The starting design was a small helical protein of 91 residues that laid its first helix across the target, an archaeal ArnR1-like winged helix-turn-helix domain-containing protein. All structures here were modeled, and every statement about binding is a prediction drawn from the modeled interface.

Target sequence: MSKTELNEDQRSILKALYKLAEPSGCKAIGEASQLSWRSVMGKMRGLSSQGLVEKPEKGKYIISEKGKEEIS

Starting design: SSEEEHEYEFLVDVSDVIDEFFPDVHKYLSDKEIASLSPNQFQKLYSKLGGNLSDKEKKAKKKRMVKAAVAFISKQIAAAKKAAEAAAANQ

A model of the two together, with the target as the first chain:
Amino acid sequence: MSKTELNEDQRSILKALYKLAEPSGCKAIGEASQLSWRSVMGKMRGLSSQGLVEKPEKGKYIISEKGKEEIS
Amino acid sequence: SSEEEHEYEFLVDVSDVIDEFFPDVHKYLSDKEIASLSPNQFQKLYSKLGGNLSDKEKKAKKKRMVKAAVAFISKQIAAAKKAAEAAAANQ
């Protein structure tokens, strides 16, 4: 069974990252997920600690394979 | 707009500093403690100092604020670690 512990905002961030399909900053992610960049930035550490996102560059994030599984 | 862009760039730098230098920060500080101490403190400082400053002056202030953030977060982590060790010793 898929994990369902993520809240709606976290799922929106993961879906936005999947759609963007490239390393993206919190402003771009916020626009794609309809969240403020402050809200996105505050959630990225939690998502990263769960292995759902990766940070290939300073200030830029991508969805991990585990993150893709959570929104599939 | 110019103030929000400088704040954004500052918080990106703070986040990068935490990720690079304090990867185990959650062992000592909660996410709430980190967020309320780091962003709030530096946002207040930035607001007081960032009034009529030029973009060059705001870049220089940003660099000083990042250095201050490193020093402040290091102190908070050390204090939390020391408190936890003291609590364990008293049990």

Near the beginning of that helix, binder Glu4, Tyr8 and Leu11 gathered around target Trp37, with the latter two also touching target Met41. Binder Glu5 and Glu7 formed salt bridges to target Lys27 and Arg38. Farther along, binder Asp13, Asp16 and Asp19 met a basic patch made of target Lys58, Lys55 and Arg45. Each round changed the binder and compared the result with the parent, meaning the best design up to that point.

Round 1 combined Leu11Gln, Ser15His and Lys44Tyr, and the variant ranked lower. It could not be placed reliably on the target. In the parent, Leu11 lay against target Trp37 and Met41, Ser15 grazed the basic patch, and Lys44 in the second helix had no steady partner. With no trustworthy structure, none could be singled out, and the parent was kept.

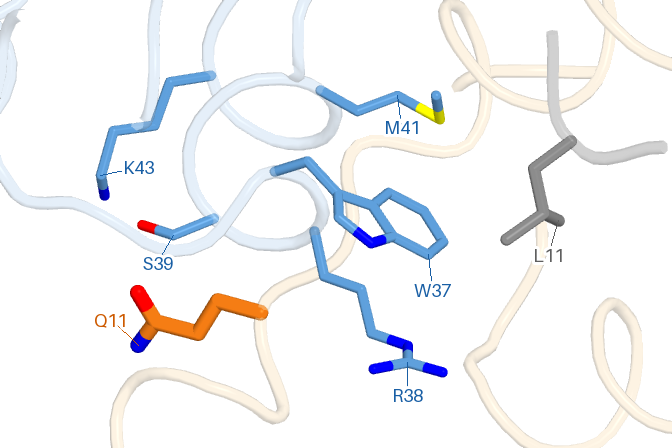
Leu11Gln laid onto the parent's pose near target Trp37 and Met41, with the old side chain gray, the new one orange and target residues blue. The close-ups each come from a single predicted structure, whose polar contacts are dashed; the discussion ignores those that don't recur across predictions.

In round 2, Ser15His came with Val17Ile and His26Asn, and computed binding went up. Where the small serine had hardly reached the target, histidine rested on target Met41, plausibly filling unused space. Position 17 stayed out of contact, loop residue 26 loosened its hold on target Arg45, and binder Glu5 lost its salt bridge. All three changes passed into the new parent.

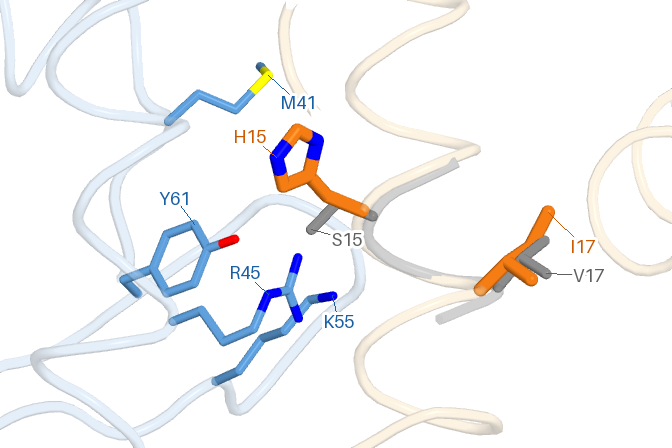
Ser15His and Val17Ile, with target Met41, Arg45, Lys55 and Tyr61.

Round 3 tried Tyr8Leu with Asp16Ala, a pair expected to reduce affinity. No dependable pose emerged. Tyr8 had hydrogen-bonded to the backbone of target Cys26 while lying against target Lys27, Trp37 and Met41, and leucine has neither its hydroxyl nor its broad ring. Alanine likewise could not replace the salt bridge from Asp16 to target Lys55. Either loss could have mattered.

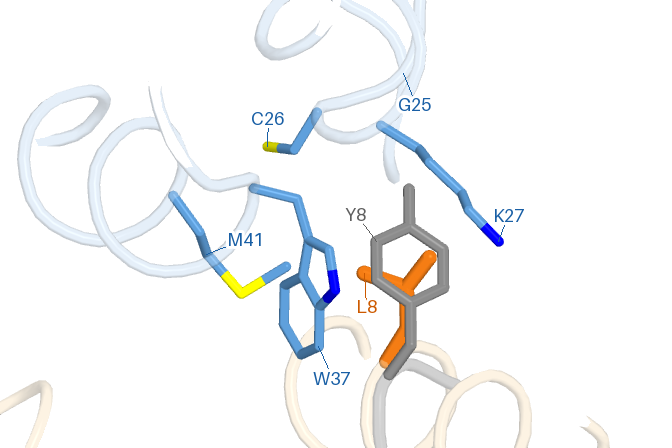
Tyr8Leu, with target Cys26, Lys27, Trp37 and Met41.

With Leu11Ala, Asp13Ala and Ile18Pro in round 4, the design ranked far lower. Its position on the target became uncertain. The alanines removed bulk beside target Trp37 and Met41 and the charge that paired with target Lys58. Ile18 had only brushed target Arg45, but proline lacks the backbone NH that a helix needs and may have distorted the binding helix.

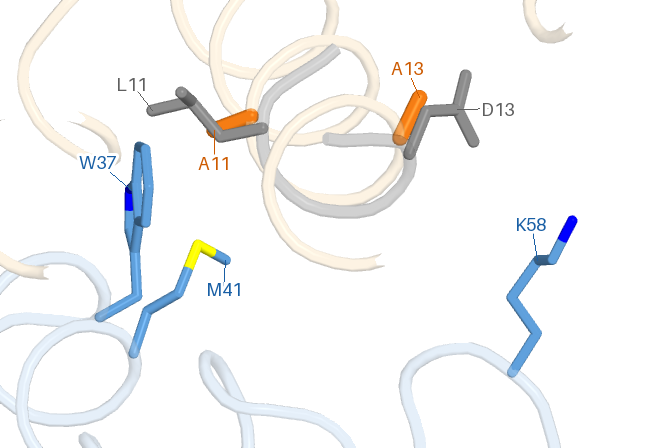
Leu11Ala and Asp13Ala, with target Trp37, Met41 and Lys58.

Round 5 made a single change, Ser38Ile, and the design ranked higher. Neither side chain, in the binder's second helix, touched the target steadily, so the effect was presumably indirect. Binder His15 gained a hydrogen bond to target Arg45, binder Asp31 settled against that arginine, and binder Lys62 no longer sat near the like charge of target Lys58. Isoleucine may have adjusted how the helices fitted together, and it was carried forward.

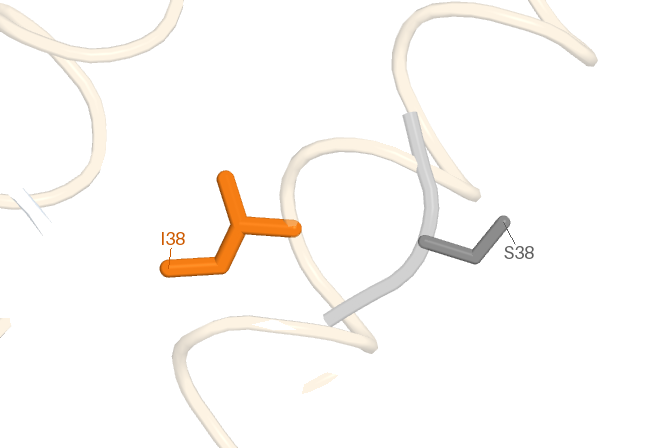
Ser38Ile, with the old binder laid onto the new pose and no target residue near enough to draw.

Round 6 introduced Ile18Phe and Asp19Phe, and computed binding fell sharply. Position 18 still touched target Arg45. Phe19 spread over target Met44, Arg45, Ser48, Lys55 and Tyr61, but gave up the aspartate's salt bridges to Arg45 and Lys55. Broader contact apparently could not repay the loss of charge pairing.

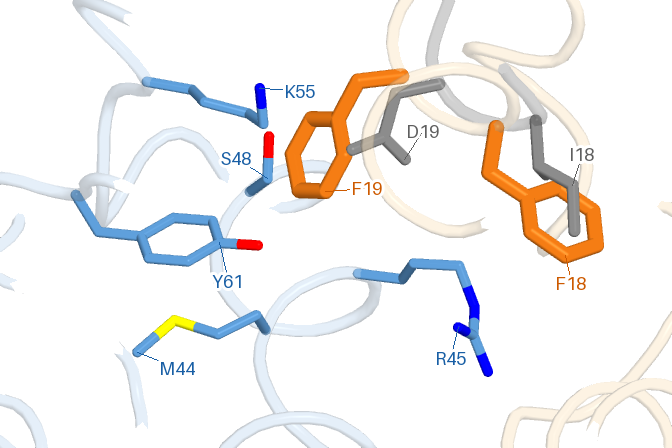
Ile18Phe and Asp19Phe, with target Met44, Arg45, Ser48, Lys55 and Tyr61.

The changes of round 7, Glu4Met and Ile18Arg, were expected to reduce affinity greatly. The model found no convincing arrangement. Methionine is a poor substitute for a glutamate that hydrogen-bonded to target Trp37, and Arg18 would put a positive charge where isoleucine had leaned on target Arg45.

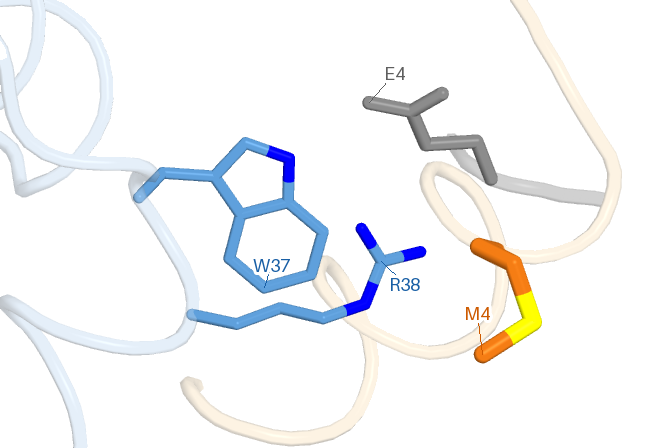
Glu4Met laid onto the parent's pose, near target Trp37 and Arg38.

Round 8 paired Glu5Gly with Asp19Ser and ranked far below the parent. Glu5, which in the parent was again paired with target Lys27, became a glycine that scarcely reached it and that also tends to destabilize helices. Ser19 only grazed target Arg45, leaving neither of the aspartate's salt bridges. A small polar group seemed no more adequate here than a large nonpolar one.

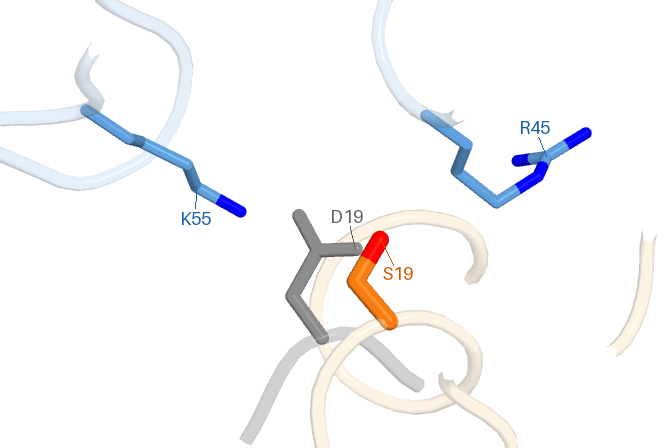
Asp19Ser, with target Arg45 and Lys55.

Computed binding also dropped steeply in round 9, with Leu11Ile, Asp19Tyr and Asn26Tyr. Ile11 kept the leucine's partners, and Tyr26 rested on target Ser49. Tyr19 covered a wide patch and made hydrogen bonds with target Arg45 and Ser48, yet the salt bridges were gone again. Binder Glu4 also let go of target Trp37, and binder Tyr8 of target Met41, suggesting that the new bulk had shifted the helix.

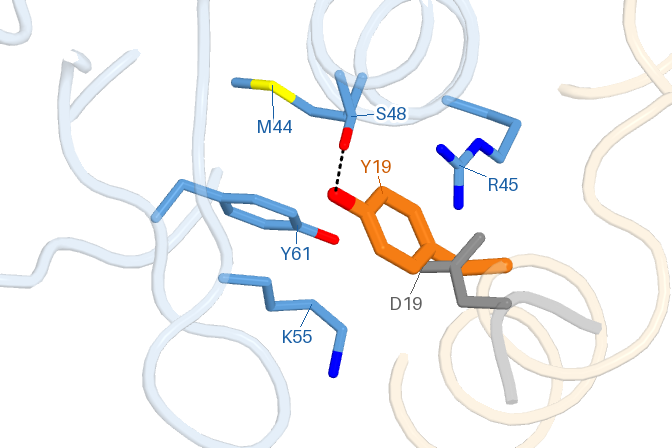
Asp19Tyr, with target Met44, Arg45, Ser48, Lys55 and Tyr61.

Round 10 brought Glu4Leu and Glu7Lys, and the variant ranked much lower. Both glutamates had touched target Trp37, with Glu7 also bridging to target Arg38, whereas neither replacement held any steady contact. Binder Tyr8 lost its hydrogen bond to the target backbone as well. Lysine facing arginine probably turned attraction into repulsion, helping to lift this end of the helix.

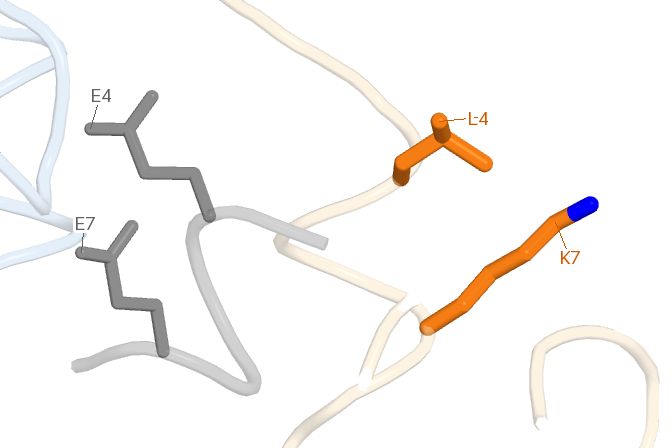
Glu4Leu and Glu7Lys, with the old binder laid onto the new pose and no target residue near enough to draw.

In round 11, Asp31Gln and Lys58Phe raised computed binding by a large margin. Asp31 had touched target Arg45 and hydrogen-bonded to the backbone of target Gly46, while the longer glutamine lay over Gly46 and hydrogen-bonded to target Ser49. Binder position 58, in the third helix, made no steady target contact before or after. Phenylalanine there may have firmed up the fold or helped by removing a positive charge, but the contacts hardly explained so large a gain. Both changes entered the parent.

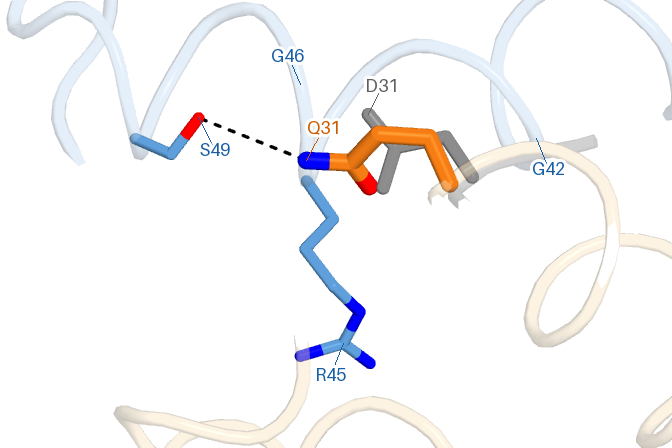
Asp31Gln, with target Gly42, Arg45, Gly46 and Ser49.

Round 12 tested Glu4Trp and Asp16Tyr, which were expected to reduce affinity substantially. Trp4 lay against target Lys27 and Trp37 without the glutamate's hydrogen bond. Tyr16 still touched target Lys58 but could not form the salt bridge to target Lys55. Both swaps exchanged an acid for a ring, which likely suited this basic surface poorly.

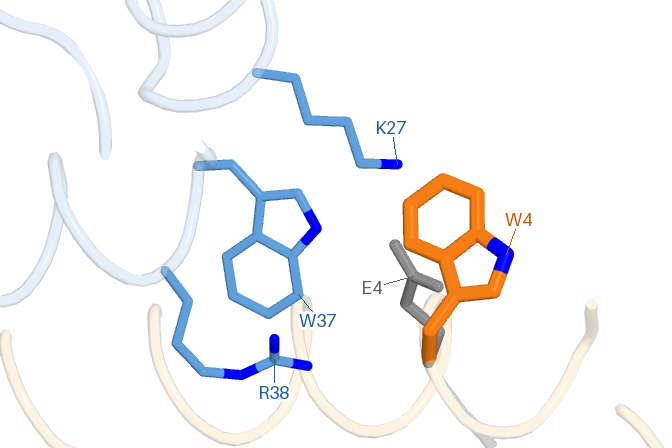
Glu4Trp, with target Lys27, Trp37 and Arg38.

Glu4Gln, Tyr8Thr and Gln31Lys made up round 13, and the result ranked far lower. No reliable complex was obtained. Threonine is presumably too short to span target Cys26, Trp37 and Met41 as tyrosine had. The other changes removed a negative charge beside target Trp37 and added a positive one near target Arg45.

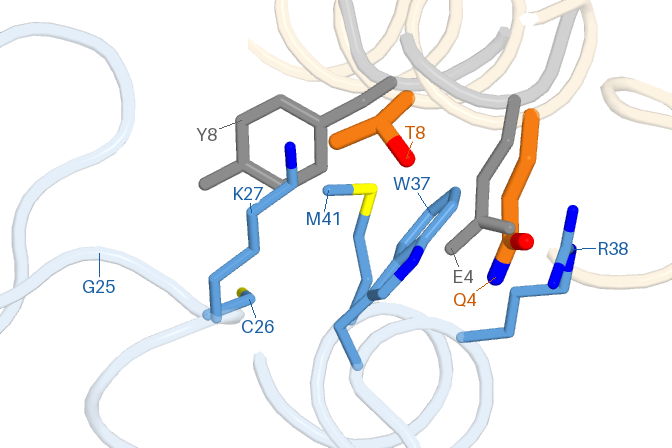
Tyr8Thr and Glu4Gln laid onto the parent's pose, with target Cys26, Lys27, Trp37 and Met41.

In round 14, Glu4Arg and Glu7Asp sent computed binding down markedly. Asp7 preserved both the contact with target Trp37 and the salt bridge to target Arg38. Arg4 touched Trp37 without hydrogen-bonding to it, and binder Gln31 lost its bond to target Ser49. The charge reversal near Arg38 was the likelier cause, though aspartate also favors helices less than glutamate does.

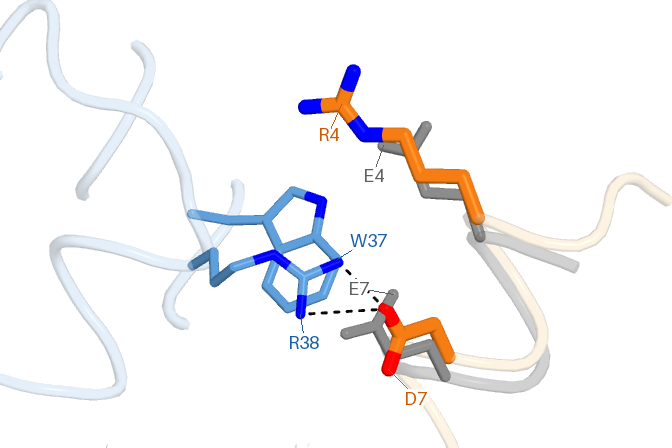
Glu4Arg and Glu7Asp, with target Trp37 and Arg38.

Round 15 applied Glu4Ala and Tyr8Ala, and a large reduction in affinity was predicted. The binder no longer had a well-defined placement. Methyl groups could supply neither the hydrogen bonds to target Trp37 and Cys26 nor the ring that had rested on Trp37 and Met41, so this end of the helix probably lost its anchor.

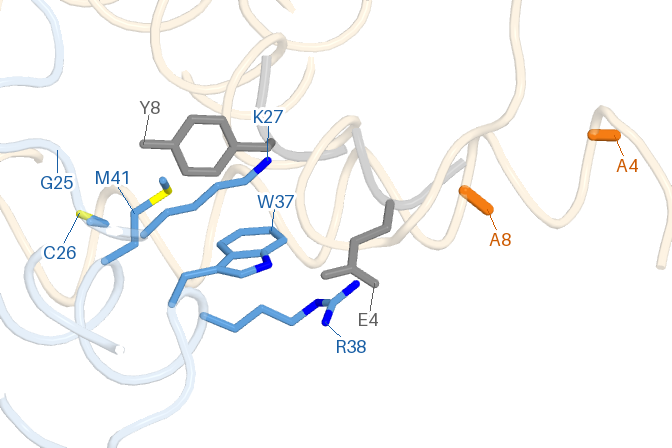
Glu4Ala and Tyr8Ala laid onto the parent's pose, with target Cys26, Lys27, Trp37 and Met41.

For round 16 the changes were Glu7Tyr and Leu11His, and the design ranked much lower. Tyr7 touched target Trp37 and Arg38, but without the salt bridge. His11 retained the leucine's contacts with target Trp37 and Met41. Binder Glu4, Val12 and Gln31 all lost packing, and new hydrogen bonds from binder His15 and Asp16 to the target backbone apparently did not compensate.

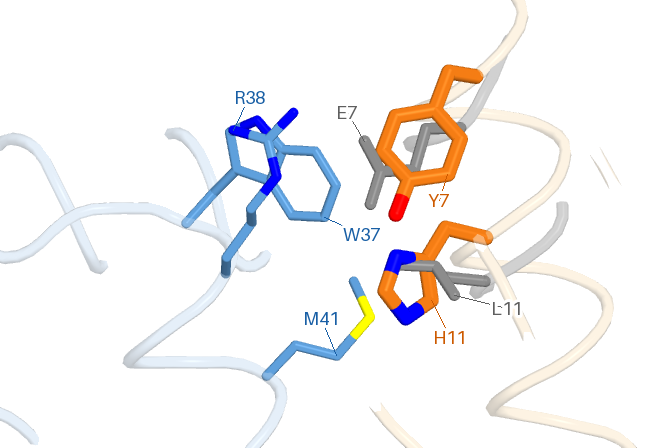
Glu7Tyr and Leu11His, with target Trp37, Arg38 and Met41.

Round 17 joined Glu4Lys, Val12Tyr and Asn26Ile, and computed binding went far down. The pose was too uncertain to interpret. Lysine reversed the charge beside target Trp37, tyrosine may have crowded the spot where valine had met target Lys58, and isoleucine replaced a polar neighbor of target Arg45.

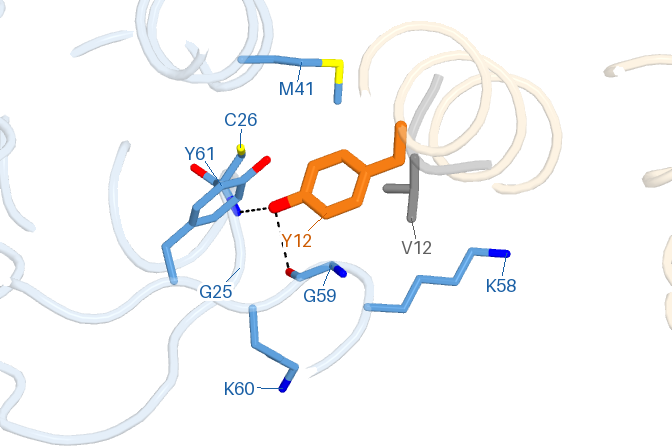
Val12Tyr, with target Cys26, Met41, Lys58 and Tyr61.

The pair in round 18, Leu11Gln and Gln31Asp, was expected to enhance affinity. Gln11 lay on target Trp37 and Met41 just as leucine had, showing that this site could accept a polar side chain. The restored Asp31 left target Gly46 and Ser49 and now formed a salt bridge with target Arg45. That pairing may have outweighed the packing lost at binder Val25 and Ala35, although the changes were not tested separately. This variant became the parent.

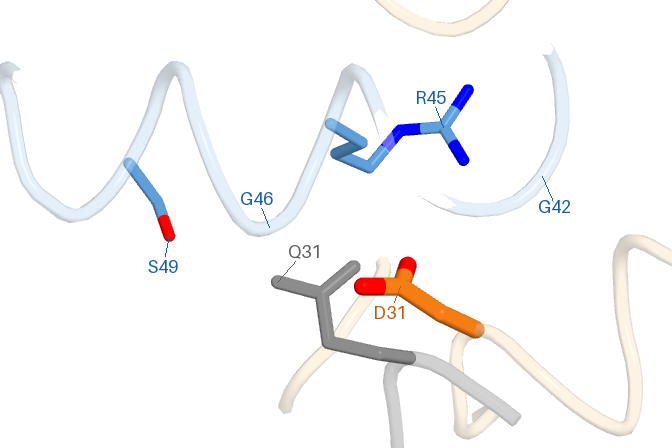
Gln31Asp, with target Gly42, Arg45, Gly46 and Ser49.

Round 19 combined Gln11Leu, His15Asp and Gln76Glu, and it ranked lower. Leu11 kept the same partners, and position 76 in the third helix remained out of contact. Asp15 gained salt bridges to target Arg45 and Lys55 and a hydrogen bond to target Tyr61, but the histidine's contact with target Met41 vanished, as did binder Asp31's salt bridge. The added acid may simply have competed for an arginine that already had partners.

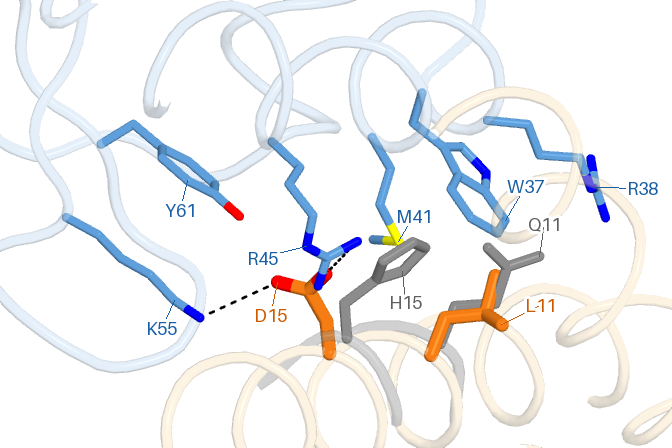
His15Asp and Gln11Leu, with target Trp37, Met41, Arg45, Lys55 and Tyr61.

The best design was therefore the one from round 18, which ranked far above the start and had a confidently predicted interface. It carried Leu11Gln, Ser15His, Val17Ile, His26Asn, Ser38Ile and Lys58Phe.

Final design: SSEEEHEYEFQVDVHDIIDEFFPDVNKYLSDKEIASLIPNQFQKLYSKLGGNLSDKEFKAKKKRMVKAAVAFISKQIAAAKKAAEAAAANQ

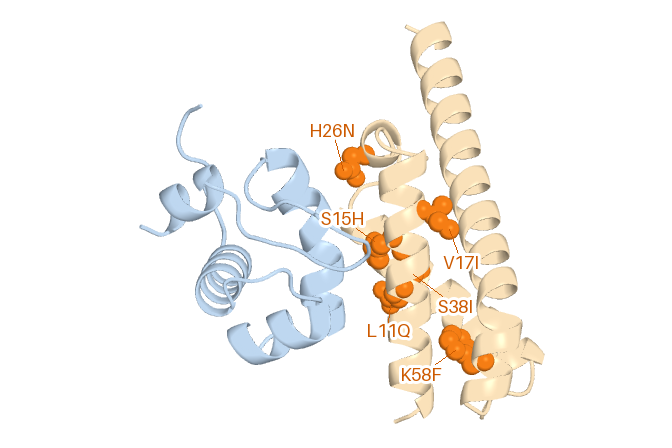
The whole final complex, with the target pale blue, the binder pale orange and side chains that differ from the start as orange spheres.

For this target, the predictions favor a helix anchored around target Trp37 and Met41. Binder Glu4 supplied a hydrogen bond there, Glu7 a salt bridge to target Arg38, and Tyr8 both a ring and a bond to the backbone of target Cys26. Every variant replacing one of these ranked lower, though always alongside other changes. Position 11 accepted leucine or glutamine, and histidine at 15 reached both target Met41 and Arg45.

Along the basic patch, the predictions favor acids at binder positions 13, 16 and 19, facing target Lys58, Lys55 and Arg45, with a compact valine at 12. Position 31 worked as glutamine or as an aspartate paired with Arg45. Ile38 and perhaps Phe58 appeared to help from outside the interface. The modeled outcomes argue against trading the established acids for rings, placing positive charges opposite the target's arginines, shrinking Tyr8, putting proline or glycine in the binding helix, or adding an acid at the expense of His15.